Q: How can a nanobody cover a patch of hydrophobic strand residues while also accommodating the lysine-rich loop and glutamate-bearing helix around it? That is the problem at this site on a ROK family protein from Bacteroidota.

Target: MQALGIDIGGSGIKGAIVDLEKGKLLTERYRIPTPQPPTPAAVTQVVGKIIKHFKWKGPVGCGFPTSIKNGVCRTESNLDKKWVGINVEEYFNEAIGLDFCVINDADAAAVAEMRYGAGKNKKGLVMVITLGTGIGSGAFFNGIFLPNFELGQLHFRGYEKVEHYAANSARKREELSFKKWGKRLNKTLNYYSLIFSPDLYIIGGGGSKYFNEFEQHLDLSIPVIPARSLNEAGIIGAAVAGNESFCKQ

Starting nanobody: QVQLVESGGALVQPGGSLRLSCAASGFTGEFLTARWYRQAPGKEREWVAGILISNDYKSYEDSVEGRFTISRDDARNTVYLQMNSLKPEDTAVYYCTKLEYGENTIMVYEYWGQGTQVTVSS

The predicted pose of the binder on its target:
Amino acid sequence: MQALGIDIGGSGIKGAIVDLEKGKLLTERYRIPTPQPPTPAAVTQVVGKIIKHFKWKGPVGCGFPTSIKNGVCRTESNLDKKWVGINVEEYFNEAIGLDFCVINDADAAAVAEMRYGAGKNKKGLVMVITLGTGIGSGAFFNGIFLPNFELGQLHFRGYEKVEHYAANSARKREELSFKKWGKRLNKTLNYYSLIFSPDLYIIGGGGSKYFNEFEQHLDLSIPVIPARSLNEAGIIGAAVAGNESFCKQ
Amino acid sequence: QVQLVESGGALVQPGGSLRLSCAASGFTGEFLTARWYRQAPGKEREWVAGILISNDYKSYEDSVEGRFTISRDDARNTVYLQMNSLKPEDTAVYYCTKLEYGENTIMVYEYWGQGTQVTVSS
């Protein structure tokens, strides 16, 4: 009923033992600043320190700040470009000697939301949309994680990436009122709905705290609800992914 | 059956204060938000204040910010709107709403109370 989750970020790498029944940390989190430069070797050394700190011997789940497919880092991240093309799971396993499941950091947060938050026991196609610096997207069918959705990357309305149009960072950068931002979110969610027709949208990320401000400007046939915004969702979701073999075929 | 019952509406003089209450009963799920709306005669209903239950984040329409405070008492399943420095333009019927999701369903329910009259007049 316990698992180690590690959240790898550009400024810090943090881990904790998670109570998988309650979806809460059993330990205080242990945080080490992300090494500079954040090369694969340097980051792996920090991950090893976190695992040693907790004396953990089981599978390890990690959130990683970029697109991950079959363990392979697909795109540049705010870490180091040397990561691109590396199978992060294999790299960690070879260096540390434990089994790793590595998923995108937004997906990890979405996993926690679906297991313990607003998505708990929801059936059908649920889309978790996170509004932060970018737009993160996680998809779940009857609670089963469907990895690697990148809905923030779509072209829309003259923007190269729709997240430049509608993320919380877009609101801040363009100094949008919540009315104007809400209307952009409405257009964005309706755009997604043309393709996916989900049964439910859950809105997470830092921008979700403004749900009451922007929700009145949404006009969708699909229900839209705010995330529970669990403390340390990235660590919790990573731990779930590592324990439940999200990365195995 | 979920019921929301507003109370506390009254006639007050400008500069006065009122506290509105919204008591919830009959619910089986979790509320995600609680909000106050108001509707003045001849005007569209407008949002006044809201609280996001998960993190207690509170938000206010610009004209009431600094004068109105939303709060909650989970033990009584009640949401409050403390209204200070009342102005004649605050005269309206005030409605409480709550958004709930049900266990084991995708259904999301928005509940509305019947409203409580606030009149600010000399």

A: Every structure and outcome here is a computational estimate, and none is measured. Numbering runs sequentially along each chain. Initially, the binder's CDR1 meets target F211, I225 and P226, with salt bridges to E215 and R228. CDR2 lies against the helix around target K209, and CDR3 reaches the loop around target K122. This design is our first reference, meaning the best so far.

Q: What does L99->D in CDR3 do?

A: The mutant ranks lower. Binder L99 grazes target F211, I225 and P226, whereas the aspartate mutant has no reliable predicted pose. A charge is probably costly among these nonpolar side chains.

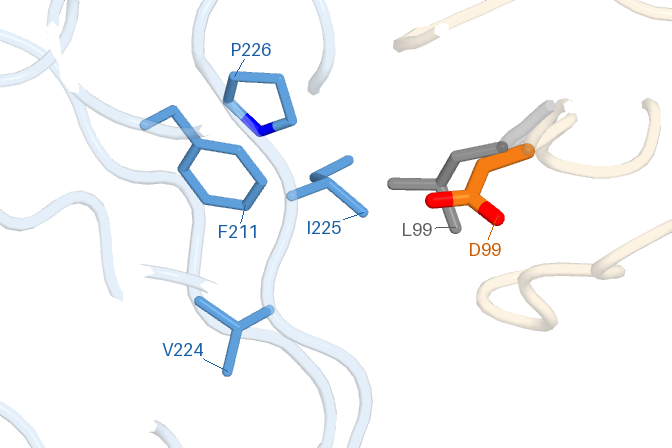
L99->D, with the old side chain gray, the new one orange, and target F211, V224, I225 and P226 blue. Here and below, any dashes link polar atoms that lie close in one sampled model; the text follows the consensus of the predictions, so the two can differ.

Q: And T33->V in CDR1 with E110->D in CDR3?

A: Predicted binding is improved, and this becomes the reference. Binder T33 rests against target F211 and N212; valine keeps F211 and exchanges N212 for P226. Replacing a hydroxyl with a methyl plausibly suits those rings. Binder G50 and S59 also gain hydrogen bonds to target N212. Position 110 has no consistent contact either way, but neither substitution is tested alone.

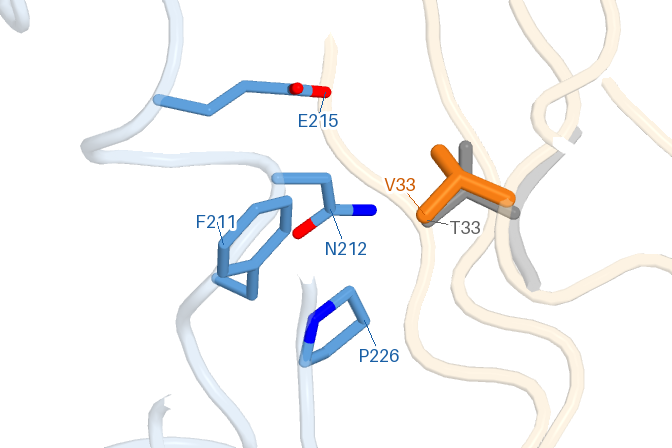
T33->V beside target F211, N212, E215 and P226.

Q: What about R35->I in CDR1, with T105->E and V108->I in CDR3?

A: This ranks far lower. In the reference, binder R35 forms a salt bridge with target E215, V108 sits against target P223 and I225, and T105 brushes target K122. The mutant cannot be placed with confidence. Losing the charge pair is one likely cause, though the other substitutions may contribute.

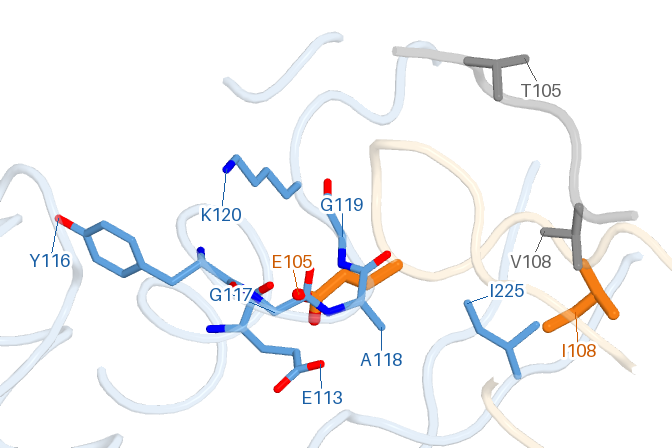
V108->I and T105->E laid onto the reference pose, with target residues including A118, K120 and I225.

Q: How does N55->D in CDR2 fare?

A: It is expected to help, and it is kept. Binder N55 skims target K209, and aspartate skims both K209 and S229. Elsewhere, binder Y37 gains a hydrogen bond to target Q216, while the G50 and S59 bonds to target N212 disappear. Extra negative charge near a lysine may be useful, but such faint contacts leave the reason uncertain.

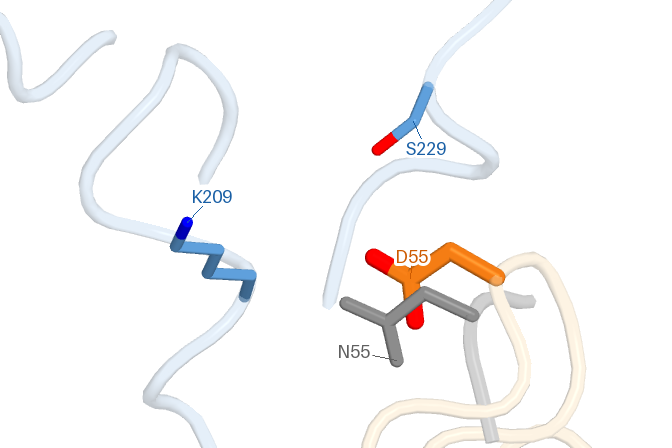
N55->D near target K209 and S229.

Q: And its neighbor, S54->G?

A: Predicted binding is reduced. Binder S54 lies against target R228, while glycine makes no lasting contact, and binder Y37 loses its bond to target Q216. In this version of the loop, removing serine may cost packing or add unhelpful flexibility.

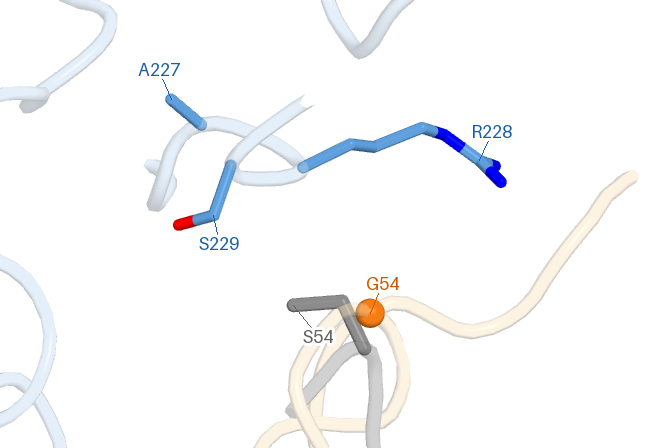
S54->G beside target A227, R228 and S229.

Q: What happens with Y101->I, E103->L and I106->V in CDR3?

A: The mutant ranks far higher and becomes the reference. Binder Y101 contacts target A118 and K122, whereas isoleucine contacts K122 and L200. Binder position 103 goes from grazing target K122 to making a backbone hydrogen bond with it. Binder V106 keeps target D199 and L200 but trades K123 for K122. Compact aliphatic side chains may let the loop settle against the leucine and the lysine's hydrocarbon stem, although the credit belongs to the set.

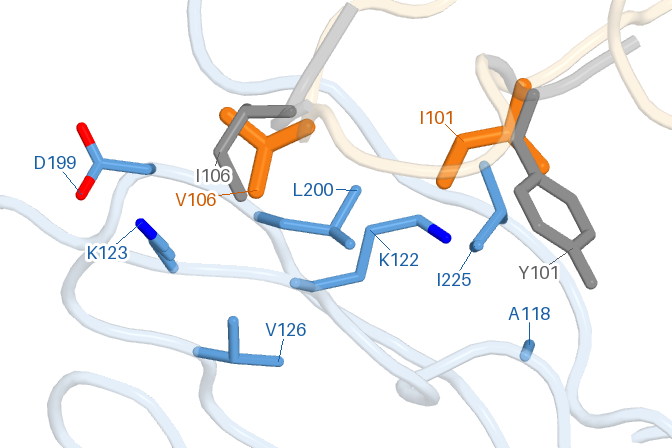
I106->V and Y101->I among target A118, K122, K123, D199 and L200.

Q: What of G102->A and N104->Y in the same loop?

A: Together they are expected to hurt. Binder position 102 keeps its backbone bond to target K122, but the hydrogen bond from binder N104 to target N121 gives way to tyrosine packing. Binder I101 also loses target L200. The added bulk may displace the loop.

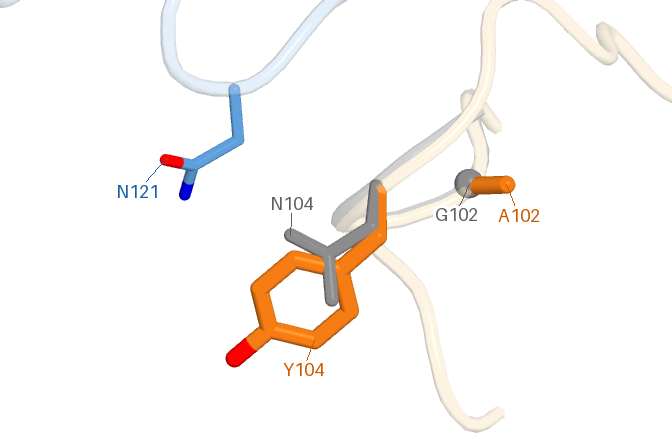
N104->Y and G102->A with target N121.

Q: And L52->V in CDR2 with L99->I in CDR3?

A: This pair ranks lower. Binder L52 spans target K209, F211 and P226, while the shorter valine reaches only P226. At binder position 99, light contacts with target F211 and V224 through P226 shift to F211 and E215. Both replacements are hydrophobic, so reach and shape probably matter here.

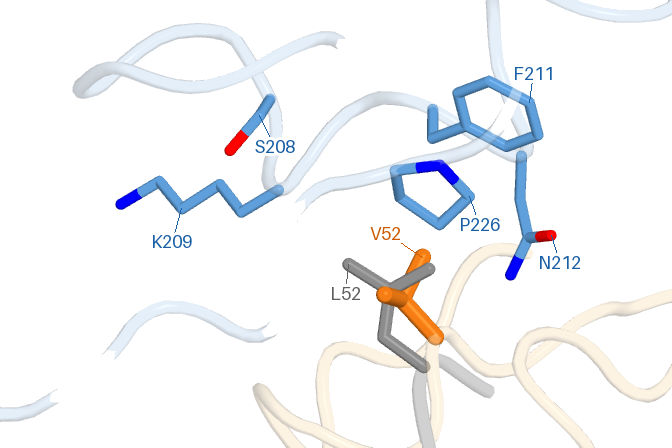
L52->V near target K209, F211 and P226.

Q: How about A34->H, D55->N and I101->F, one in each CDR?

A: Predicted binding is greatly reduced. Binder A34 brushes target N212, while histidine has no regular partner. Position 55 moves its faint contact from target S229 to K209, undoing a substitution favored earlier. Binder F101 adds target I225 to K122 and L200, but the L103 backbone bond and V106 packing with target K122 are lost. The ring may disturb CDR3, though its effect is not isolated.

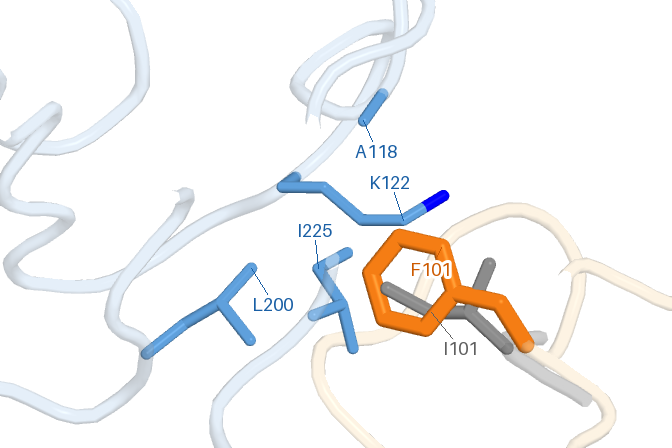
I101->F among target A118, K122, L200 and I225.

Q: What does E100->A in CDR3 do?

A: Predicted binding is essentially unchanged, so the reference keeps E100. Neither side chain consistently touches the target, which may explain the tolerance. Binder Y57 gains a backbone bond to target N212 without evident benefit.

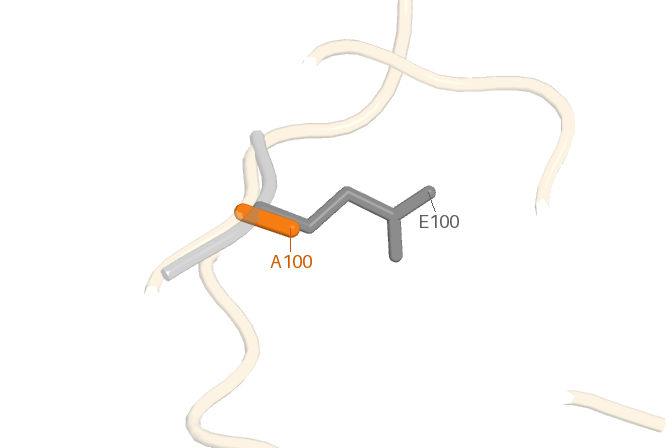
E100->A, with no target residue close enough to draw.

Q: And S54->G, D55->T and Y57->D together in CDR2?

A: The mutant ranks higher, and all three carry forward. Binder position 54 goes from packing against target R228 to skimming it, while T55 brushes R228 as well as S229. Binder Y57 contacts target K209 and Y210; aspartate keeps only K209. Binder L52 loses target P226. These thinner contacts do not explain the gain, though D57 may complement the lysine's charge. Since S54->G alone ranks lower, its companions either outweigh or alter its effect.

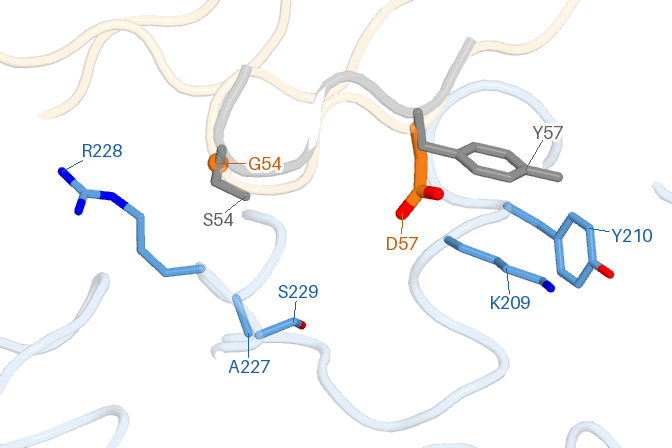
Y57->D and S54->G near target K209, Y210 and R228.

Q: What about G50->L and I51->L in CDR2, with V108->Y in CDR3?

A: They are expected to hurt badly. In the reference, binder G50 makes a backbone bond to target N212, I51 grazes that residue, and V108 fits against target P223 and I225. No dependable pose emerges for the mutant. Crowding at binder position 50 or 108 is a plausible cause.

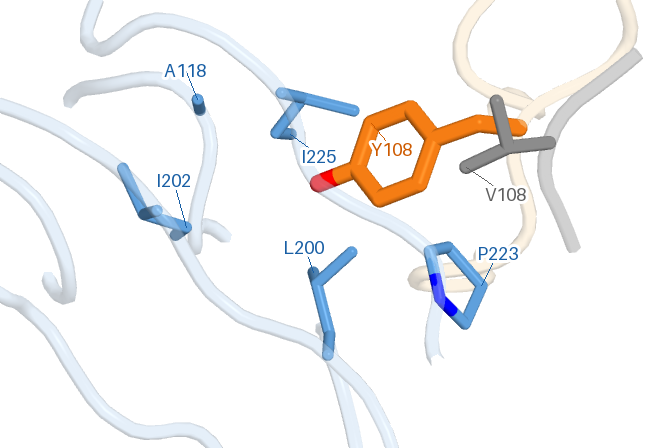
V108->Y laid onto the reference pose, near target L200, I202, P223 and I225.

Q: How do E30->D in CDR1 and D56->G and K58->T in CDR2 compare?

A: They rank about level with the reference, which stays. Binder E30 forms a salt bridge with target R228, which the shorter aspartate only grazes here. Binder positions 56 and 58 lack persistent contacts before and after. Two gains may compensate: binder F31 makes a backbone bond to target R228, and L52 regains target P226.

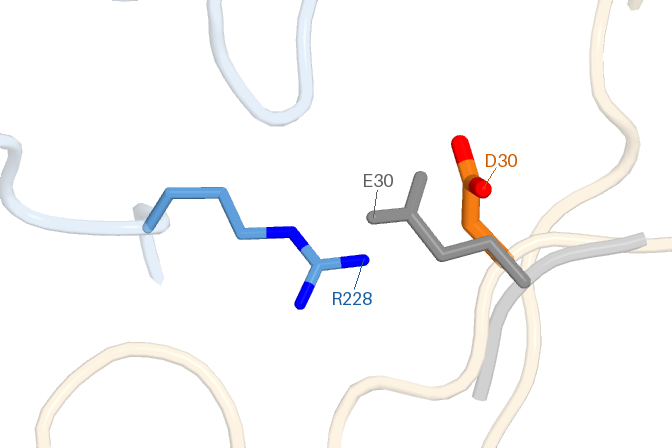
E30->D beside target R228.

Q: And E30->D with L52->N in CDR2 and N104->G in CDR3?

A: That combination ranks far lower. Binder D30 keeps the salt bridge to target R228 this time. However, binder L52's packing against target K209 and F211 gives way to faint contacts with N212, P226 and A227. Binder G104 loses the hydrogen bond to target N121, and L103 loses its bond to target K122. Poorer hydrophobic coverage and a looser CDR3 could both contribute.

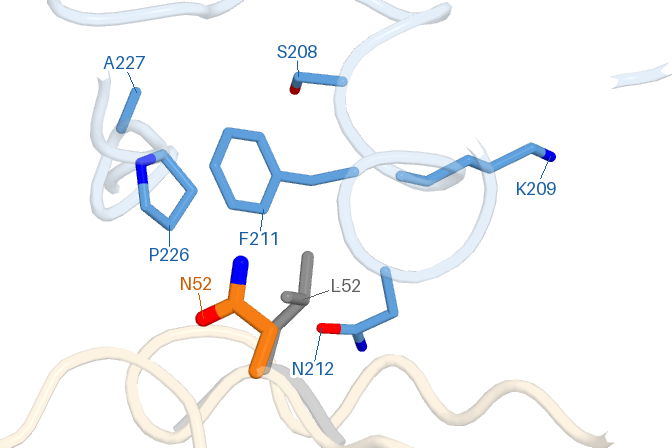
L52->N near target K209, F211, N212, P226 and A227.

Q: What comes of L103->F, T105->L and V106->Q in CDR3?

A: Predicted binding is sharply reduced. Binder F103 loses the backbone bond to target K122, which position 105 still only brushes. Where binder V106 nestles against target K122, D199 and L200, glutamine merely skims D199 and P223. Binder N104 also loses its bond to target N121. The larger side chains, one now polar, probably unseat the loop.

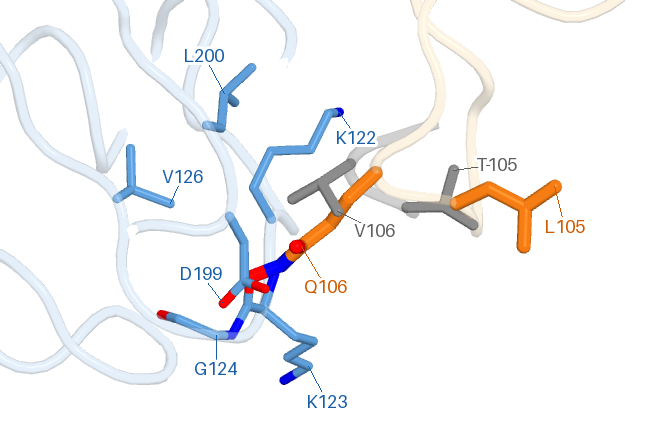
V106->Q and T105->L near target K122, K123, D199 and L200.

Q: Which design is best overall?

A: The one carrying T33->V, S54->G, N55->T, Y57->D, Y101->I, E103->L, I106->V and E110->D. It ranks far higher than the start, and its interface is confidently predicted.

Final nanobody: QVQLVESGGALVQPGGSLRLSCAASGFTGEFLVARWYRQAPGKEREWVAGILIGTDDKSYEDSVEGRFTISRDDARNTVYLQMNSLKPEDTAVYYCTKLEIGLNTVMVYDYWGQGTQVTVSS

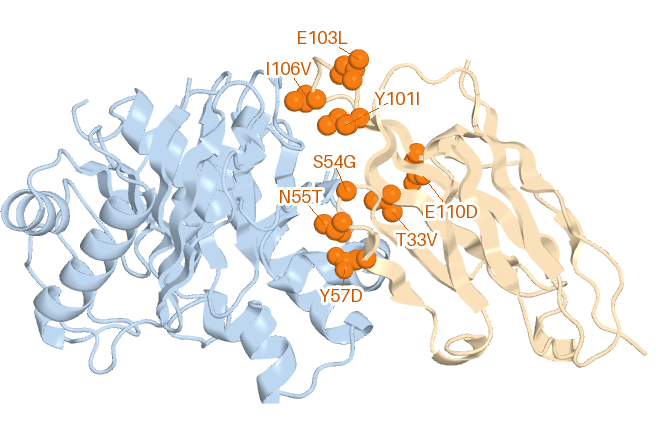
The final complex, with the target pale blue, the binder pale orange, and side chains that differ from the start as orange spheres.

Q: What does this target want from a binder?

A: The predictions favor fitted aliphatic side chains: binder L32, V33, L52 and V108 over target F211, P223, I225 and P226, and binder I101 and V106 around target K122 and L200. They also favor a CDR3 that keeps hydrogen bonds from binder G102, L103 and N104 to target K122 and N121.

Around this core, binder R35 pairs with target E215, an acid at binder position 30 faces target R228, and one at 55 or 57 lies near target K209. Binder W47 and the small G50 meet the helix at target N212.

The predictions disfavor aspartate at binder position 99, and combinations that remove R35, shorten L52, make 52 or 106 polar, or add bulk at 50 and along CDR3's contact face. Most of these preferences come from grouped substitutions, so individual contributions remain inferences.